# Minibinder mutations against a response regulator receiver

The target is a response regulator receiver: MESNEGVKKIILVVDDEPSILKLLNFILSSTYTLVIKTSGIEAIAWLEEGNDPDLIISDLMMPYFDGSTLIKNLKISGFYRNTPVILLSGADDLEDKVKEMPFKIDRFVEKPFNPTILKSHITQLLS

The starting binder is: MSEREEKKIKIIEELIEMEKSLGEIFIELVKEKGNSEEDIIKIKEEKAELMAYYVKAKLKQLEQ

Predicted structure:
């Protein structure tokens, strides 16, 4: 009986902006299990414990740790190579930084984001 | 219509869509977690806070 709808997909969220985290919790927590990390170091530690998220949402620009560097290292690792990634970007993010990424990004989403659009991306990537 | 006026109309449309989306999520959360009037009020207050954040961020984009 417990095997029916008991297990939500797991989304790792890496972002240190409180308003974005509140928005993500509000729009996603009824459908998904959110694991929230406020730094790349915490996200890496969680992944190194052997955890396997179904999808990663990461801020592109974080203090002291570049979200694109985090995703690059995950994709090179092999273990998370096929894990879908959504990068969140601010309006003033540098175009050159995005073009220089040596890996494909499944989705870019500009902050602040529309909940319906974000949920649609997640559904499509998890299908 | 000027480029600035088109940007204003687009932002207004995005605000309307955000309000609709947050309203739909509010209904879902009340069904899942709305066991008391106090729970419903708390969810409503969070929705209002998020809408205010979104409006502020979008109006800032208009100033650029």
């Amino acid at each position: 009986m417990e095997s029916n709808e008991g297990v939500k997909k797991i989304i790792l969220v890496v972002d240190d902006e409180p308003s974005i985290l509140k928005l993500l919790n509000f729009i996603l927590s009824s459908t998904y299990t959110l694991v929230i990390k406020t730094s790349g170091i915490e996200a890496i530690a969680w992944l190194e414990e052997g955890n396997d998220p179904d999808l990663i949402i990461s801020d592109l620009m974080m203090p002291y740790f570049d979200g694109s560097t985090l995703i690059k290292n995950l994709k090179i690792s092999g273990f998370y190579r096929n894990t879908p990634v959504i990068l969140l970007s601010g309006a003033d993010d540098l175009e050159d930084k995005v073009k220089e990424m040596p890996f494909k990004i499944d989705r870019f989403v500009e902050k602040p984001f529309n909940p319906t659009i974000l949920k649609s991306h997640i559904t499509q990537l998890l299908s | 219509m000027s480029e600035r006026e088109e940007k204003k109309i687009k932002i207004i449309e995005e605000l309307i869509e955000m309000e609709k989306s947050l309203g739909e999520i509010f209904i879902e959360l009340v069904k899942e977690k709305g066991n008391s009037e106090e729970d419903i009020i708390k969810i409503k207050e969070e929705k209002a806070e998020l809408m205010a954040y979104y409006v502020k961020a979008k109006l800032k984009q208009l100033e650029q």

All structures here are computed, and each change in binding reflects how a model rates the variant's predicted interface rather than a measurement.

## Design 1: Leu22Ser, Leu29Phe, Glu32Asp, Glu46Arg

The starting binder, our first template, takes serine in place of Leu22, phenylalanine in place of Leu29, aspartate in place of Glu32 and arginine in place of Glu46. Predicted affinity falls sharply, and no reliable bound arrangement emerges.

In the template, Leu22, Leu29 and Glu46 all rest against target Phe26, while Glu32 meets target Ser30. Small, polar serine probably covers an aromatic ring poorly, though any of the mutations could contribute.

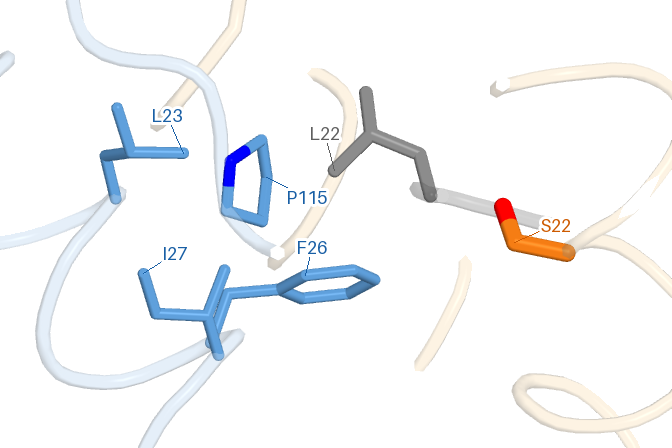
Serine in place of Leu22, overlaid on the template's pose near Leu23, Phe26, Ile27 and Pro115, with the old side chain gray, the new one orange and target residues blue. Only one of the repeated predictions is pictured each time, with dashes for its possible hydrogen bonds; the text counts only contacts that most of the models share.

## Design 2: Glu28Lys, Glu32Gln, Glu49Ile, Tyr53Arg

This design has lysine in place of Glu28, glutamine in place of Glu32, isoleucine in place of Glu49 and arginine in place of Tyr53. The set is predicted to be strongly deleterious, leaving the binder's placement uncertain.

Glu28 and Glu49 form salt bridges with target Lys119 and Lys22 respectively, which neither replacement can do. Tyr53 hydrogen-bonds to target Glu17 and lies against target Ser19 and Ile20, a fit that flexible arginine may not reproduce.

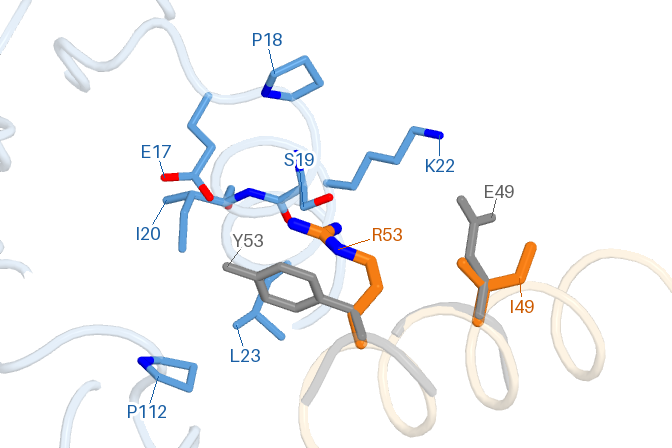
Arginine in place of Tyr53 and isoleucine in place of Glu49, superimposed on the template's pose by target Glu17, Ser19, Ile20 and Lys22.

## Design 3: Ile25Leu, Glu28Asp, Glu49Asp, Lys58Thr

With leucine in place of Ile25, aspartate in place of both Glu28 and Glu49, and threonine in place of Lys58, the complex is predicted to be greatly destabilized. No dependable pose remains.

Ile25 fits against target Phe26, Ile27 and Pro115, whereas Lys58 only grazes target Pro112. Leucine branches differently and the aspartates have less reach toward the target's lysines, so even these conservative mutations may spoil the fit.

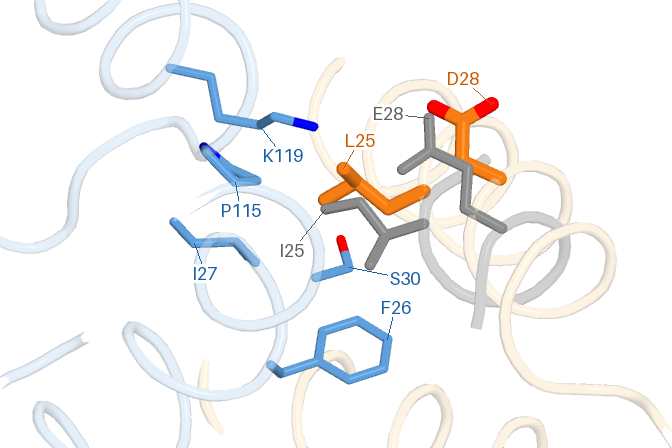
Leucine in place of Ile25 and aspartate in place of Glu28, with target Phe26, Ile27, Pro115 and Lys119.

## Design 4: Glu28Trp

Tryptophan in place of Glu28 is predicted to be deleterious, and the model cannot place the binder with confidence. A bulky, uncharged ring cannot keep the salt bridge to target Lys119, which suggests that the charge pair helps this template.

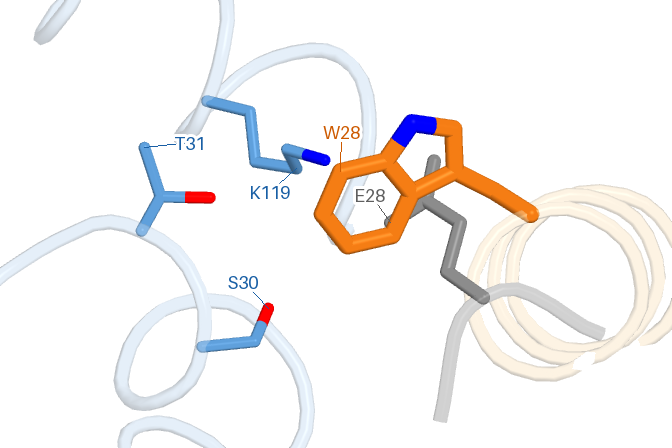
Tryptophan in place of Glu28, near target Ser30, Thr31 and Lys119.

## Design 5: Glu17His, Ser21Val, Lys47Phe, Leu50Glu

Here the binder gets histidine in place of Glu17, valine in place of Ser21, phenylalanine in place of Lys47 and glutamate in place of Leu50. Predicted affinity falls steeply, with no trustworthy pose.

Leu50 sits against target Lys22, Leu23 and Phe26, a largely nonpolar patch where burying a carboxylate would probably be costly. Valine also lacks the hydroxyl with which Ser21 bonds to target Thr116. Lys47 borders target Phe26 and binder Glu17 just reaches target Asn114, but their effects cannot be separated out.

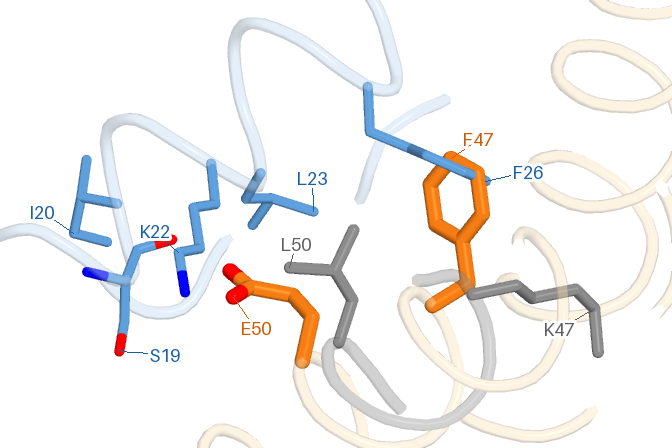
Glutamate in place of Leu50 and phenylalanine in place of Lys47, overlaid on the template's pose beside target Lys22, Leu23 and Phe26.

## Design 6: Glu17Gln

Glutamine in place of the binder's Glu17 is predicted to destabilize the complex. Both side chains only brush target Asn114, so the contacts do not explain the drop.

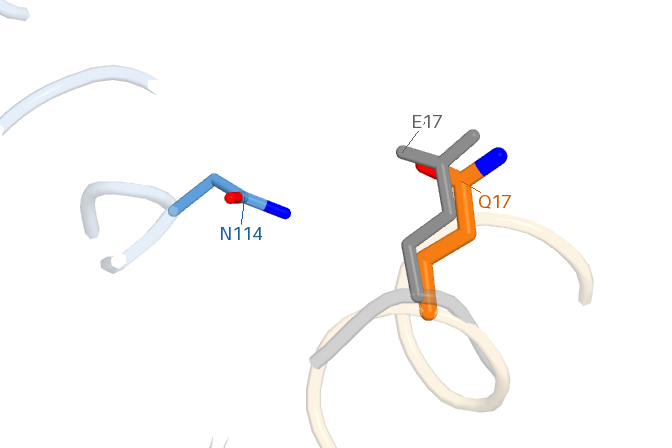
Glutamine in place of binder Glu17, next to target Asn114.

## Design 7: Glu17Lys, Glu28Arg, Tyr54Phe, Gln61Leu

The mutations are lysine in place of Glu17, arginine in place of Glu28, phenylalanine in place of Tyr54 and leucine in place of Gln61. Together they are predicted to be highly deleterious, and the binding mode becomes unclear.

Arginine puts a positive charge where Glu28 pairs with target Lys119, and binder position 17 again loses its acid. Tyr54, which leans on target Pro112, gives up its hydroxyl, as Gln61 does its amide near target Lys111. The charge reversals are plausible causes.

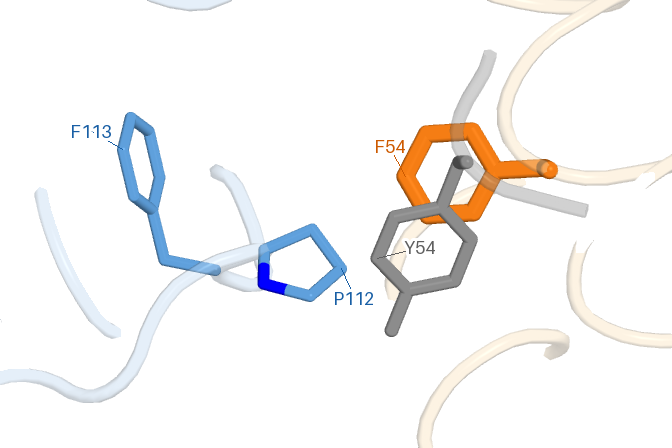
Phenylalanine in place of Tyr54, superimposed on the template's pose near target Pro112 and Phe113.

## Design 8: Tyr54Trp

With tryptophan in place of Tyr54, predicted affinity falls and the pose is no longer well defined. Aromatic rings often pack well on proline, but the site at target Pro112 may need tyrosine's particular shape or its hydroxyl.

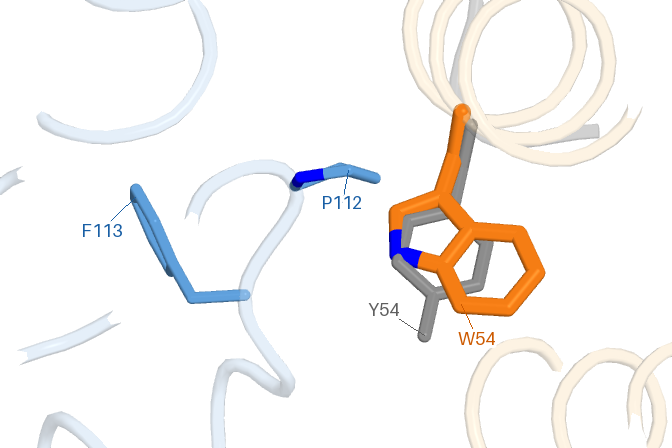
Tryptophan in place of Tyr54, beside target Pro112 and Phe113.

## Design 9: Ile43Leu

Leucine in place of Ile43 is predicted to be strongly beneficial, and this design becomes the template.

Either residue makes only glancing contact with target Phe26, so the local contact does not account for the gain. The changes appear on the binder's first helix: Met18 shifts from target Pro115 to Pro112, Leu22 picks up Pro115, and Ser21 gains a hydrogen bond to the backbone of target Thr116. Ile25 leaves Pro115, and Glu32 draws back from target Ser30. Leucine favors helices more than isoleucine does and may subtly reseat the binder.

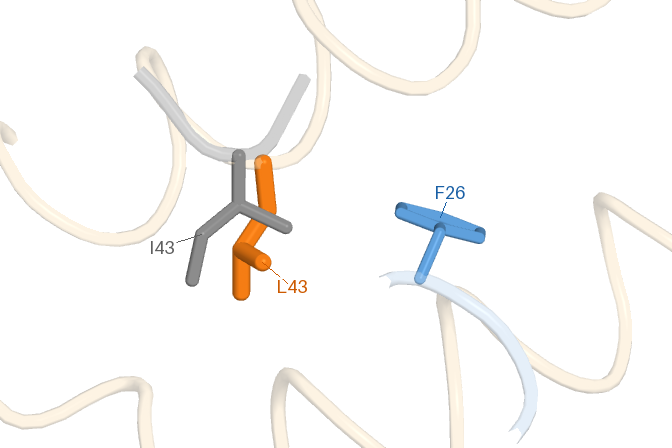
Leucine in place of Ile43, with target Phe26.

## Design 10: Ile40Val

On the Leu43 template, valine in place of Ile40 is predicted to be deleterious. Neither residue touches the target consistently, so any cause is probably indirect, perhaps looser packing within the binder.

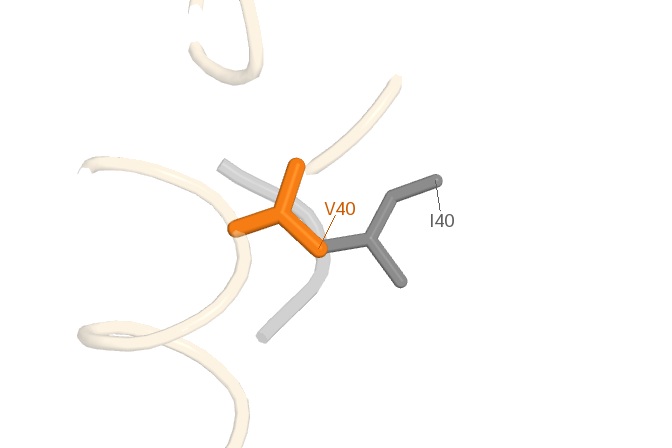
Valine in place of Ile40, with no target residue close enough to draw.

## Design 11: Glu46Asp

Aspartate in place of Glu46 is predicted to be neutral, so the template keeps glutamate. Aspartate stays against target Phe26 and adds packing and a salt bridge with target Lys22, which binder Glu49 now also packs against. An exposed charge pair may add little because water competes for both partners.

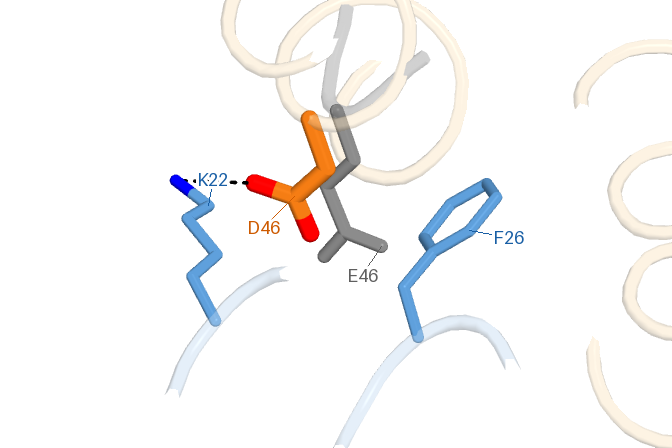
Aspartate in place of Glu46, with target Lys22 and Phe26.

## Design 12: Glu14Gln, Leu15Ile, Met18Phe, Ile25Val

This design carries glutamine in place of Glu14, isoleucine in place of Leu15, phenylalanine in place of Met18 and valine in place of Ile25. Predicted affinity rises, and all four mutations join Leu43 in the template.

Positions 14 and 15 have no lasting target contact before or after. Where Met18 meets target Pro112, Phe18 lies against target Leu23 and Pro115, nonpolar partners that suit its ring. The smaller Val25 keeps target Phe26 and Ile27 but no longer reaches Lys119. Binder Tyr53 regains its hydrogen bond to target Glu17, while Leu22 loses target Pro115, and Tyr54 loses target Leu23 and a bond to the Phe113 backbone. Better hydrophobic fit is a reasonable guess, but no mutation can be credited alone.

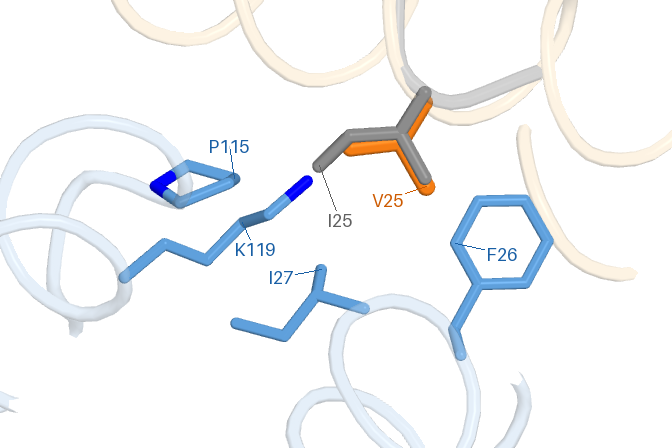
Valine in place of Ile25, among target Phe26, Ile27, Pro115 and Lys119.

## Design 13: Ser21Thr, Leu43Pro, Leu50Thr, Tyr54Trp

Threonine in place of both Ser21 and Leu50, proline in place of Leu43 and tryptophan in place of Tyr54 are predicted to destabilize the complex severely. The model finds no convincing pose.

Proline may disrupt the binder's second helix, and threonine offers less nonpolar surface than Leu50 to target Leu23 and Phe26. An added methyl at position 21 could disturb the hydrogen bonds to target Asn114 and Thr116. Trp54 is already unfavorable alone in design 8.

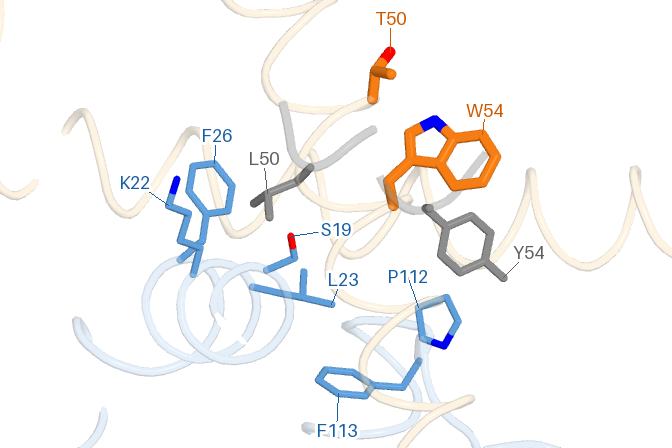
Tryptophan in place of Tyr54 and threonine in place of Leu50, overlaid on the template's pose near target Leu23, Phe26, Pro112 and Phe113.

## Design 14: Glu46Lys

Lysine in place of Glu46 leaves predicted affinity essentially unchanged and is not carried forward. Both residues lie against target Phe26. Together with the aspartate result, this suggests that charge matters little here.

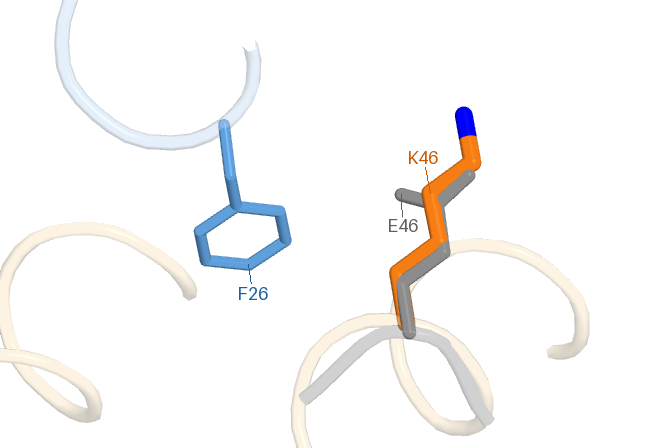
Lysine in place of Glu46, beside target Phe26.

## Design 15: Glu32Tyr, Tyr54Leu, Ala57Phe, Gln64Arg

The binder receives tyrosine in place of Glu32, leucine in place of Tyr54, phenylalanine in place of Ala57 and arginine in place of Gln64. Predicted affinity falls substantially.

Glu32 and Gln64 hardly reach the target, whereas Tyr32 packs against target Ser30 and hydrogen-bonds to target Lys8, and Arg64 forms a salt bridge with target Asp92. Leu54 and Phe57 both retain target Pro112, with Phe57 adding Lys111, and binder Phe18 picks up target Asn114. These gains do not explain the decline, which might reflect the lost tyrosine or crowding at position 57.

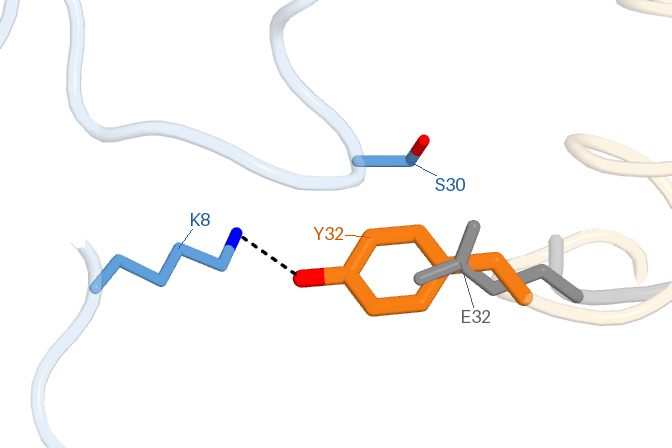
Tyrosine in place of Glu32, with target Lys8 and Ser30.

## Design 16: Ser21Tyr, Leu29Lys, Tyr54Ile, Lys58Trp

This design uses tyrosine in place of Ser21, lysine in place of Leu29, isoleucine in place of Tyr54 and tryptophan in place of Lys58. The combination is predicted to be very deleterious.

Tyr21 packs against target Ile27 and Pro115 but lacks serine's hydrogen bonds to Asn114 and Thr116. Ile54 trades target Pro112 for Leu23, and Trp58 settles on Pro112. Lys29 stays on target Phe26 and bonds to its backbone. Binder Gln14 and Glu17 gain hydrogen bonds to target Asn114, and Phe18 reaches target Phe113. These additions apparently fail to make up for what Ser21 and Tyr54 may supply.

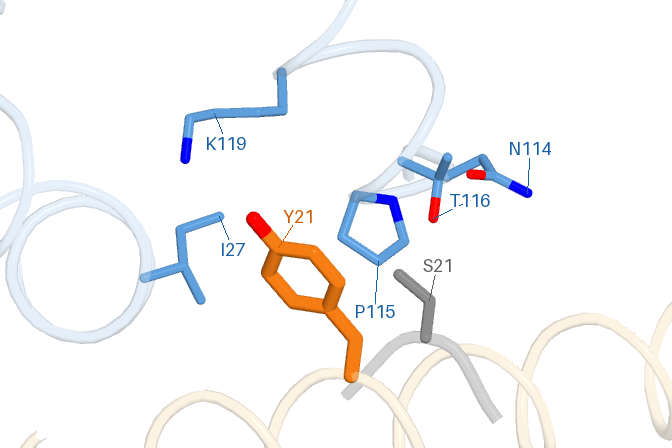
Tyrosine in place of Ser21, near target Ile27, Asn114, Pro115, Thr116 and Lys119.

## What the target wants

The best binder is design 12, with Gln14, Ile15, Phe18, Val25 and Leu43. It has a confidently modelled interface and is predicted to bind far better than the start.

Its sequence is: MSEREEKKIKIIEQIIEFEKSLGEVFIELVKEKGNSEEDIIKLKEEKAELMAYYVKAKLKQLEQ

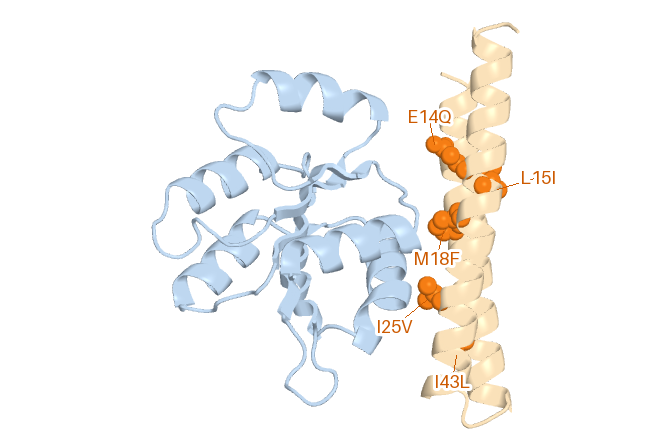
The final complex, with the target pale blue, the binder pale orange and side chains that differ from the start as orange spheres.

The predictions favor nonpolar cover for target Leu23, Phe26, Ile27 and Pro115, supplied by binder Phe18, Leu22, Val25, Leu29 and Leu50. Binder Tyr54 and the small Ala57 meet target Pro112, and Tyr53 spans target Ser19, Ile20 and Pro112 while hydrogen-bonding to target Glu17.

Around this core, the modelled complex uses a small hydroxyl at binder Ser21 for target Asn114 and Thr116, an acid at Glu49 for target Lys22, and an amide at Gln61 for target Glu110. Binder Glu17, Glu28, Ile40 and Leu43 also look worth keeping, although they make little or no side-chain contact in the final complex. Position 46 tolerates either charge.

The predictions argue against replacing Tyr54 and, less directly because the mutations come in groups, against polar residues in the hydrophobic core, larger residues at position 21 and proline within the helix. Extra peripheral contacts do not by themselves raise predicted affinity.